# Minibinder design against an EthD family reductase

The target is an EthD family reductase from Actinomycetota.

Target sequence: MSKEPQTFAKWVVIWNLPPDTDVEAWEEWYWGHHVPLAIKMPGQVKYTVSKVEHVMYGAGYYRIAEQFFPDMDTLLASINSPEGKAVADDAGEFVVDLQLLASVETDVALDN

Starting binder sequence: QLDRPFAVPARPLTAEEYAEALREFRETGEPVDLTGDGAGEIREVPFKNRTNFAFYLVRQLAKALLAQ

Predicted structure:
Amino acid sequence: MSKEPQTFAKWVVIWNLPPDTDVEAWEEWYWGHHVPLAIKMPGQVKYTVSKVEHVMYGAGYYRIAEQFFPDMDTLLASINSPEGKAVADDAGEFVVDLQLLASVETDVALDN
Amino acid sequence: QLDRPFAVPARPLTAEEYAEALREFRETGEPVDLTGDGAGEIREVPFKNRTNFAFYLVRQLAKALLAQ
């Protein structure tokens, strides 16, 4: 009895820290200021942030943020909203090597 | 860093035009001139840095995609 696949639109943000960044201060700003702004972006149904522990191969990044929306139009409207602009403006000088992806995600049922 | 306001069209371009500008920016690392395609009016938009310019283009692309 397989679960029907559920799809989302997912906004993916990947970055490094600028050279000479005080990592502890950056994390304090991130959790204390930036994340509260990102939570306000409309329409999201899930929001996860991760910290890269090991770069196993390829380009190295510091963190990944993922925001999930019911569909692509909701995602696009959210990043174009006043709240989305505020998040982008807040990040502007605190990140480098920025990757921004809008994807369609499907839950793949596992056999177990 | 960007030292001055960047000239952009007063009206939005197409999604295809913004997507091409983003591809060019990704490939070159340099801000892309948006003034060349038929816009009758130009405005200056302040950008603090390349990251702010990328986010501006991303928001314009998102708006154009919604309008399709």
């Amino acid at each position: 009895m397989s679960k029907e696949p559920q799809t989302f639109a997912k906004w993916v943000v990947i970055w490094n820290l600028p050279p000479d960044t005080d990592v502890e201060a950056w994390e304090e700003w991130y959790w204390g200021h930036h994340v509260p702004l990102a939570i306000k972006m409309p329409g999201q149904v899930k929001y996860t942030v991760s910290k890269v522990e090991h770069v196993m191969y390829g380009a190295g990044y510091y963190r990944i943020a993922e925001q999930f929306f019911p569909d692509m139009d909701t995602l696009l409207a959210s990043i174009n909203s006043p709240e989305g602009k505020a998040v982008a403006d807040d990040a502007g000088e605190f990140v480098v090597d920025l990757q921004l992806l809008a994807s369609v995600e499907t839950d793949v049922a596992l056999d177990n | 860093q960007l030292d001055r306001p960047f000239a952009v069209p007063a009206r939005p371009l197409t999604a295809e035009e913004y997507a091409e500008a983003l591809r060019e920016f990704r490939e070159t690392g340099e801000p892309v001139d948006l003034t060349g395609d038929g816009a009758g009016e130009i405005r200056e938009v302040p950008f603090k840095n390349r990251t702010n310019f990328a986010f501006y283009l991303v928001r314009q692309l998102a708006k154009a995609l919604l309008a399709q």

All structures and outcomes here are computed predictions, and none has been tested experimentally.

## 1. Asn49Leu + Ala62Arg

Binder Asn49, in a loop, hydrogen-bonded to the backbone of target Gly92, while Ala62, in the binder's second helix, rested against target Leu76 and Ile79. Predicted binding was sharply reduced, and the variant could not be placed reliably on the target. Leucine cannot make the side-chain hydrogen bond, and arginine brings bulk and charge to a hydrophobic patch, so either may have been responsible.

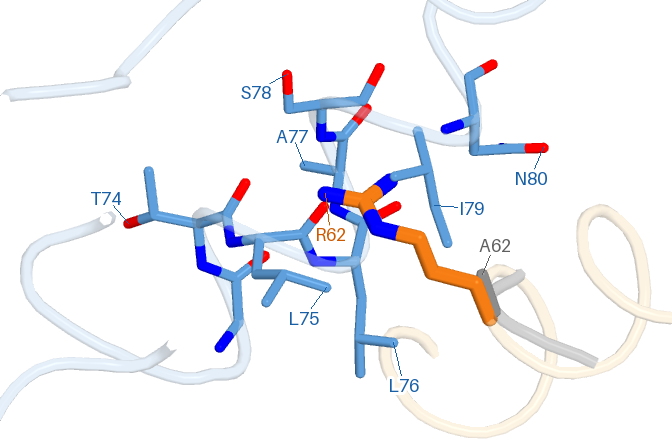
Ala62Arg overlaid on the earlier pose near Leu76, Ile79 and Asn80, with the old side chain gray, the new one orange and target residues blue. In every panel, a dashed line is a polar contact in that particular model; the text goes by what most predictions agree on, which may be fewer bonds.

## 2. Asn49Gln + Arg59Lys

Asn49 bonded to target Gly92, and binder Arg59, in the second helix, lay against the like-charged target Lys85. The pair was expected to hurt badly, leaving no dependable binding mode. Although both mutations are conservative, glutamine may overreach the backbone, and lysine keeps the charge while offering fewer hydrogen-bonding options.

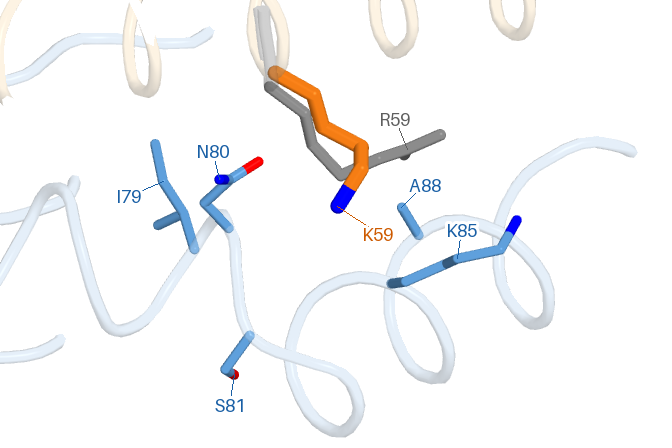
Arg59Lys near target Ile79, Asn80 and Lys85.

## 3. Ala10Ser

Binder Ala10 sat in a loop without lasting target contact. Predicted binding was essentially unchanged, and the starting design remained the current lead. Serine also stayed clear of the target, so its hydroxyl had no partner there.

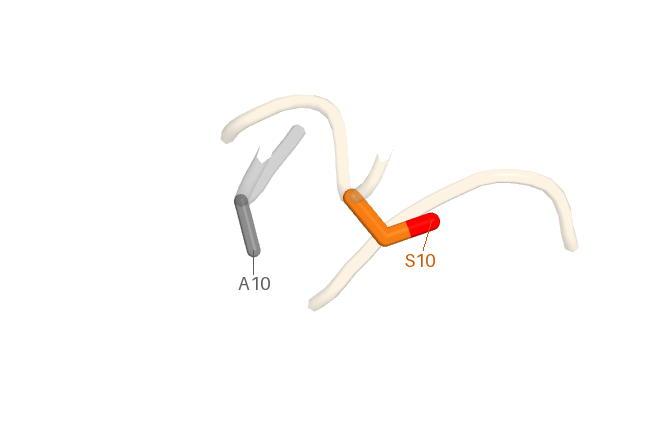
Ala10Ser, with no target residue near enough to draw.

## 4. Asn49Asp + Leu66Tyr

Asn49 donated its hydrogen bond to target Gly92, and binder Leu66, late in the second helix, touched target Asp73, Leu76 and Ala77. These mutations were predicted to be very harmful, and the arrangement of the complex became uncertain. Charged aspartate cannot donate to a backbone carbonyl, and tyrosine may have been too large for its site.

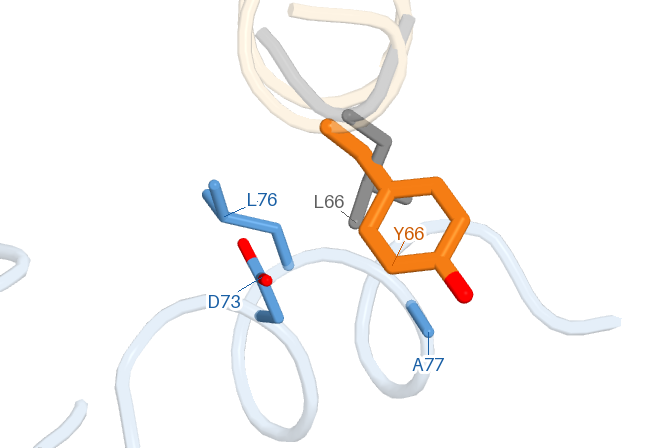
Leu66Tyr beside target Asp73, Leu76 and Ala77.

## 5. Phe55Tyr + Ala62Lys

Binder Phe55, in the second helix, nestled among target Ala88, Leu98 and Leu100, and Ala62 met Leu76 and Ile79. The variant was predicted to impair binding severely and yielded no trustworthy placement. Both mutations put polar groups against hydrophobic surface, with lysine the more drastic change.

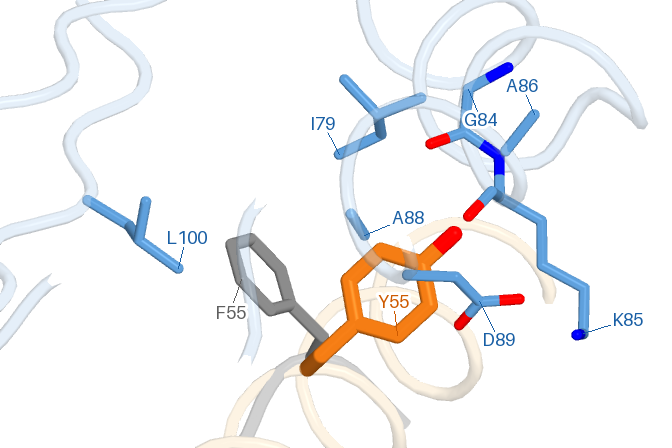
Phe55Tyr overlaid on the earlier pose near target Ile79, Ala88 and Leu100.

## 6. Asn49Thr

Asn49's one contact was its hydrogen bond to the backbone of target Gly92. With threonine, predicted binding was improved, and this variant became the current lead. Thr49 kept the bond and also fitted against Gly92 and Glu93. Its short, branched side chain probably supplied a donor and a snug contact together.

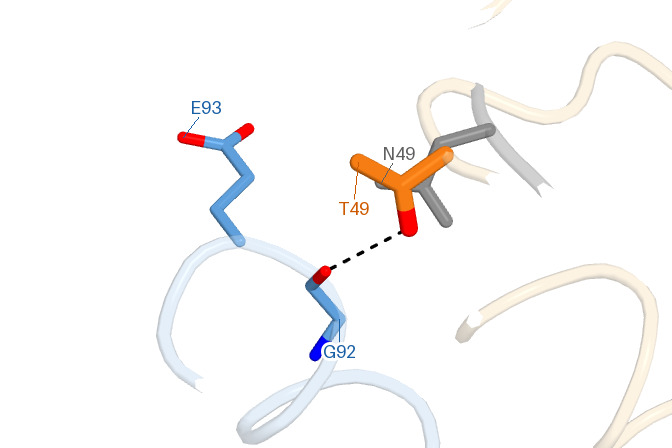
Asn49Thr beside target Gly92 and Glu93.

## 7. Thr49Ser + Leu65Asn

Thr49 bonded to target Gly92 and touched Gly92 and Glu93, while binder Leu65, in the second helix, leaned on target Leu76. Predicted binding was greatly reduced. Ser49 retained only the hydrogen bond, and Asn65 merely grazed Leu76. Losing nonpolar contact at both sites probably outweighed new contacts from binder Thr51 to target Val95 and from Arg59 to target Asn80.

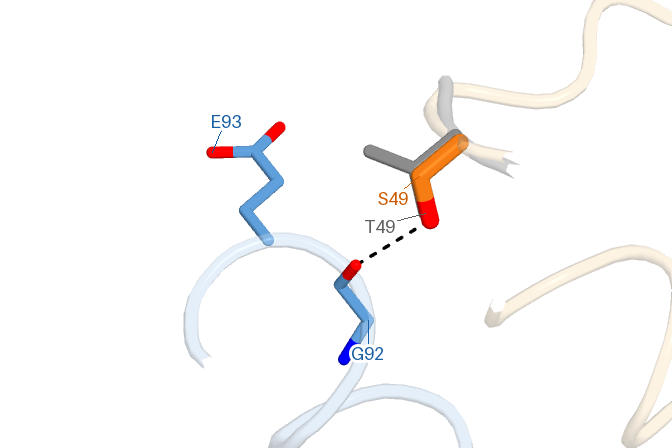
Thr49Ser beside target Gly92 and Glu93.

## 8. Lys48Met + Ala62Lys

Binder Lys48, in the loop, formed a salt bridge with target Glu93, and Ala62 faced target Leu76 and Ile79. The combination was expected to hurt considerably, and no reliable complex emerged. Methionine cannot form the bridge, but the recurrence of a long, charged residue at position 62 made that site a strong suspect.

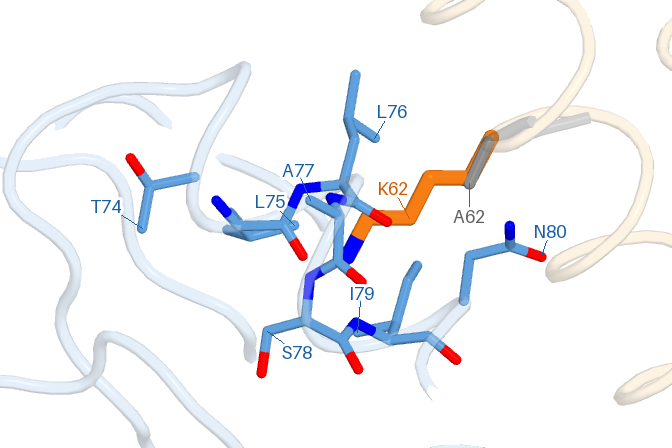
Ala62Lys overlaid on the earlier pose near target Leu76, Ile79 and Asn80.

## 9. Arg59Leu + Ala62Asn

Arg59 ran alongside target Lys85, and Ala62 sat against target Leu76 and Ile79. A large reduction in binding was predicted, with the binder's position left unresolved. Even a modest polar side chain may suit position 62 poorly, though the loss of arginine could also have mattered.

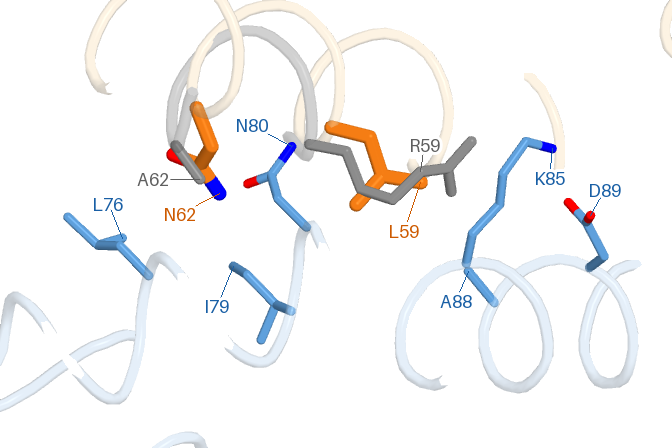
Arg59Leu + Ala62Asn near target Leu76, Ile79, Asn80 and Lys85.

## 10. Ala62Val + Leu65Ile

Binder Ala62 and Leu65 both touched target Leu76, and Ala62 also touched Ile79. The mutations were predicted to be harmful. Val62 kept its partners and added Asn80, but Ile65 only brushed Leu76. Binder Val58 lost target Trp11, and Leu66 lost Asp73 and Ala77, while Thr51 gained Val95 and Arg59 gained Asn80. Two beta-branched residues, which favor helices less, may have shifted how the helix sat.

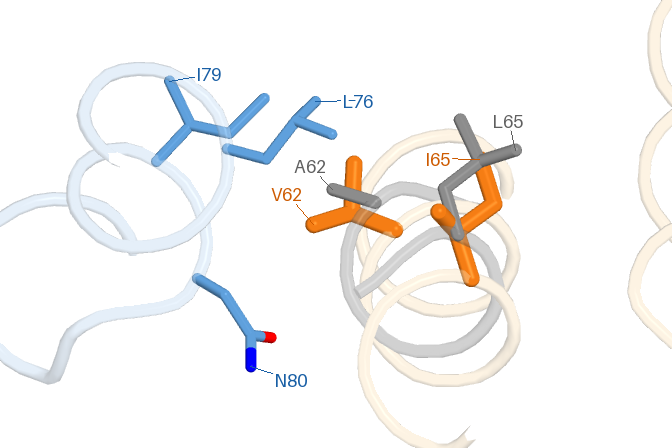
Ala62Val + Leu65Ile against target Leu76, Ile79 and Asn80.

## 11. Glu17Gln + Val58Ala

Binder Glu17, in the first helix, had no persistent target contact, whereas Val58, in the second, touched target Trp11 and Leu100. The pair was expected to help, and both mutations entered the current lead. Gln17 remained off the interface, Ala58 lightly touched Ile79 and Leu100, and Thr51 gained contact with target Val95. A smaller, helix-favoring residue may have let the helix settle better, although its effect was not separated from that of Gln17.

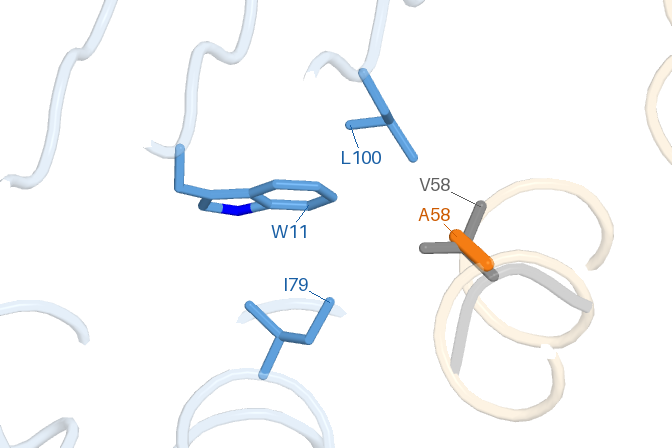
Val58Ala near target Trp11, Ile79 and Leu100.

## 12. Lys48Tyr

Lys48 paired with target Glu93 through a salt bridge. Its replacement was predicted to be harmless but no better, so the current lead stayed. Tyr48 made no steady contact, while Arg59 picked up contact with target Ile79 and a hydrogen bond to Asn80. The bridge thus appeared dispensable, which pointed further toward Ala62Lys as the problem in variant 8.

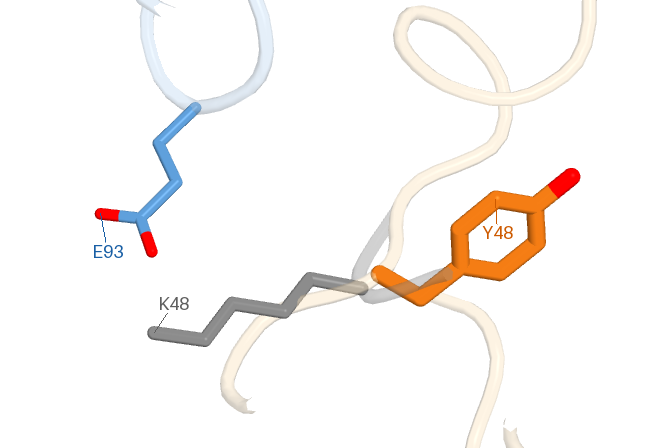
Lys48Tyr near target Glu93.

## 13. Phe55Leu + Arg59Ile

Phe55 contacted target Ala88, Leu98 and Leu100, while Arg59 touched Lys85 and hydrogen-bonded to the backbone of Ile79. Predicted binding was reduced. Leu55 kept the same partners, and Ile59 touched Asn80 and Lys85 but lost the hydrogen bond. Thr51 also parted from target Val95. The missing bond or looser filling by leucine could explain the decline.

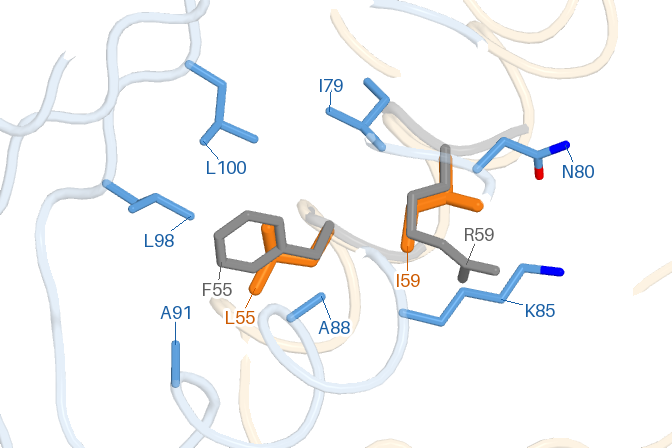
Phe55Leu + Arg59Ile near target Asn80, Lys85, Ala88, Leu98 and Leu100.

## 14. Thr49Val

Thr49 hydrogen-bonded to target Gly92 and lay against Gly92 and Glu93. Valine was predicted to impair binding strongly. Val49 lost steady contact altogether, Thr51 lost target Val95, and Arg59 lost its bond to Ile79. New contacts from binder Phe47 to target Pro18, Glu93 and Val96 did not compensate. Since valine is nearly threonine with a methyl in place of the hydroxyl, that hydroxyl probably anchored the loop.

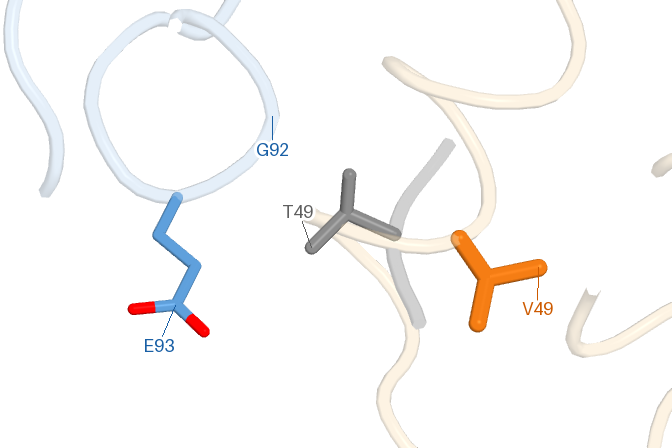
Thr49Val near target Gly92 and Glu93.

## 15. Asn52His + Phe55Asp

Binder Asn52, early in the second helix, skimmed target Ala88, Asp89 and Gly92, while Phe55 contacted Ala88, Leu98 and Leu100. Binding was predicted to be much weaker, and no convincing complex was found. Putting a charge against the two leucines was the likelier cause, though histidine was not tested alone.

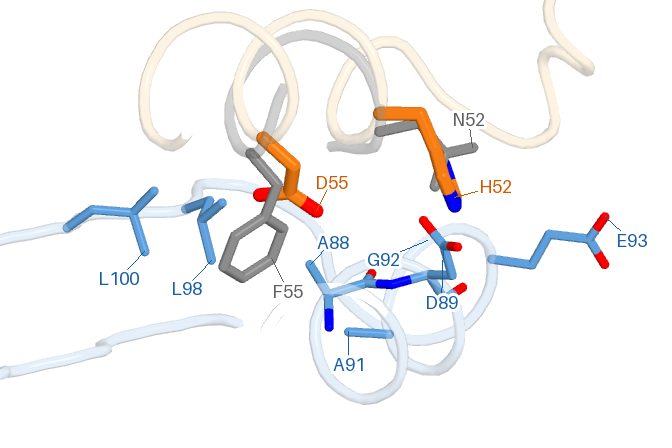
Asn52His + Phe55Asp overlaid on the earlier pose near target Ala88, Asp89, Gly92, Leu98 and Leu100.

## 16. Pro5Arg + Ile42Val

Binder Pro5 and Ile42, in the first and second strands, made no lasting contact with the target. The pair was predicted to improve binding, and both mutations joined the current lead. Neither new residue engaged the target, so the contacts did not explain the gain. An effect on the binder's own fold was possible.

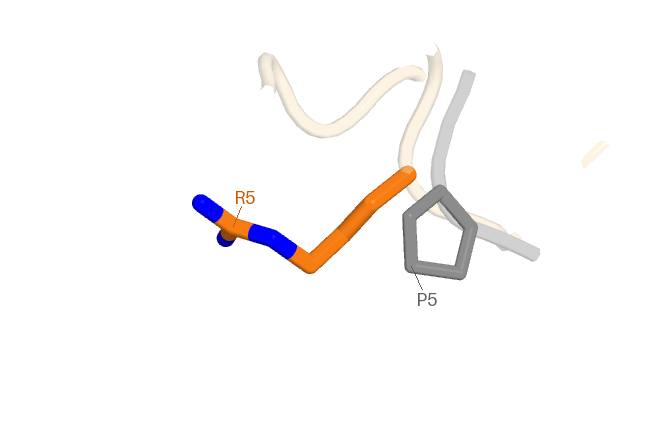
Pro5Arg, with no target residue within drawing range.

## 17. Ala54Met + Arg59Lys

Binder Ala54, in the second helix, just reached target Leu98 and Leu100. Arg59 touched target Lys85 and hydrogen-bonded through its own backbone to Asn80. The variant was expected to hurt severely and had no well-defined placement. Methionine may have crowded the leucines, but Arg59Lys also appeared in variant 2 and remained a suspect.

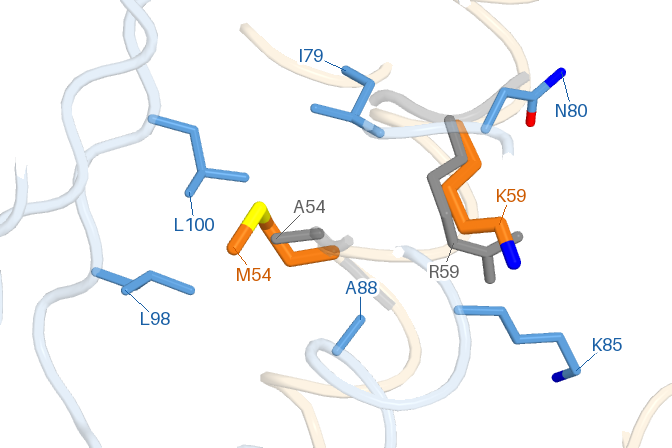
Ala54Met + Arg59Lys near target Asn80, Lys85, Leu98 and Leu100.

## 18. Ala54Val + Phe55Ala

Ala54 lightly touched target Leu98 and Leu100, which Phe55 contacted more fully along with Ala88. These mutations were predicted to be harmful. Val54 only grazed Leu98, Ala55 only grazed Ala88, and Thr51 lost target Val95. Removing the ring probably left a gap that the neighboring valine could not fill.

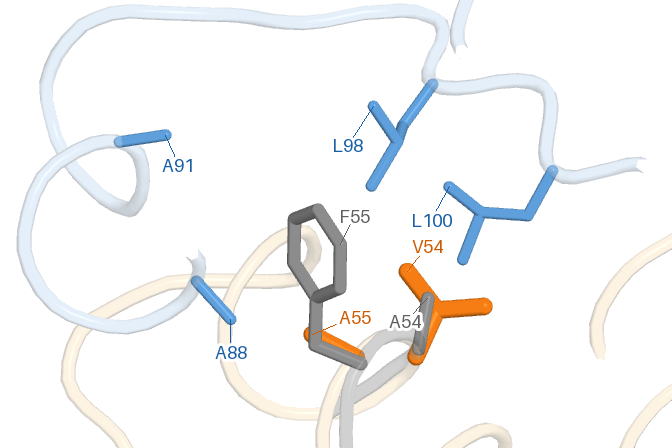
Ala54Val + Phe55Ala near target Ala88, Leu98 and Leu100.

## 19. Asn52Glu + Phe55Tyr

Asn52 had glancing contacts with target Ala88, Asp89 and Gly92, and Phe55 sat among Ala88, Leu98 and Leu100. Predicted binding was about unchanged, and the current lead was kept. Tyr55 preserved all of phenylalanine's partners, while Glu52 touched Gly92 but approached the like-charged target Glu93. Tyrosine's apparent fit here suggested that Ala62Lys was the main liability in variant 5.

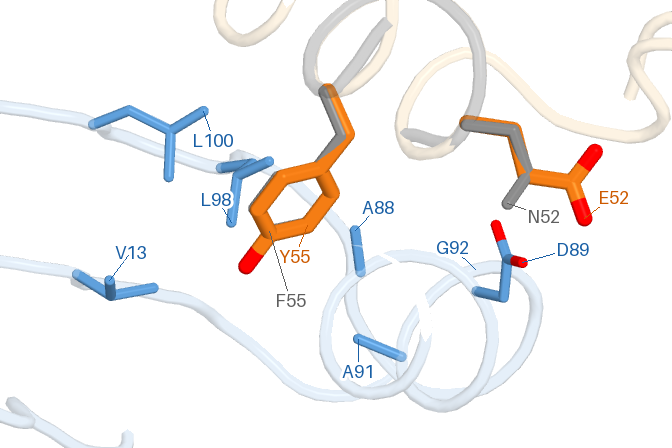
Asn52Glu + Phe55Tyr near target Ala88, Gly92, Leu98 and Leu100.

## The best design

Variant 16 was the best overall, carrying Pro5Arg + Glu17Gln + Ile42Val + Asn49Thr + Val58Ala. Its predicted binding was greatly improved over the start, and its interface was modelled with confidence.

Final binder sequence: QLDRRFAVPARPLTAEQYAEALREFRETGEPVDLTGDGAGEVREVPFKTRTNFAFYLARQLAKALLAQ

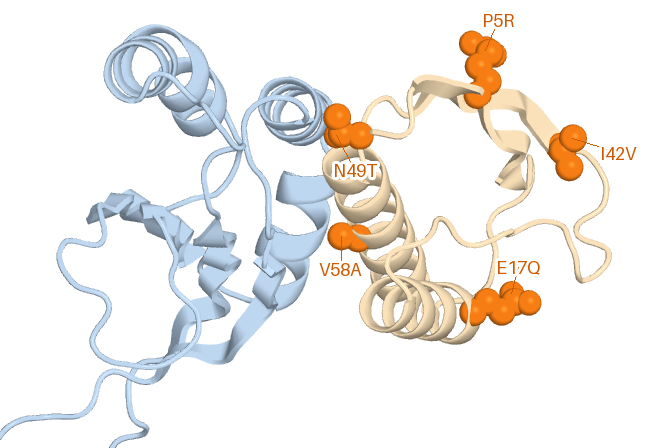
The final complex, with the target pale blue, the binder pale orange and side chains that differ from the start as orange spheres.

## What this target wants

The predictions favored a helix laid across a largely hydrophobic surface, anchored by the preceding loop. The clearest preference was threonine at binder position 49, which combined a hydrogen bond to the target's Gly92 backbone with contact to Gly92 and Glu93. Valine there was predicted to be very harmful, and no other replacement for threonine or asparagine fared well, though each came with a second mutation. Nearby, binder Thr51 touched target Gly92 and Val95 and bonded to the Val95 backbone.

Along the helix, the predictions favored an aromatic ring at position 55 against target Ala88, Leu98 and Leu100, and alanine at 62 against Leu76 and Ile79. The best design also kept alanines at 54 and 58, leucine at 65 against target Leu76, and leucine at 66 against Asp73, Leu76 and Ala77. Binder Arg59 and Lys63 met target Asn80, and every variant that replaced Arg59 had reduced predicted binding, despite the nearby positive charge of target Lys85. The salt bridge from binder Lys48 to target Glu93 appeared optional.

The predictions argued against larger or polar residues at 62, small or charged residues at 55, added bulk at 54, and losing the hydrogen-bond donor at 49. Apart from position 49, these preferences rested on paired mutations and were correspondingly less certain.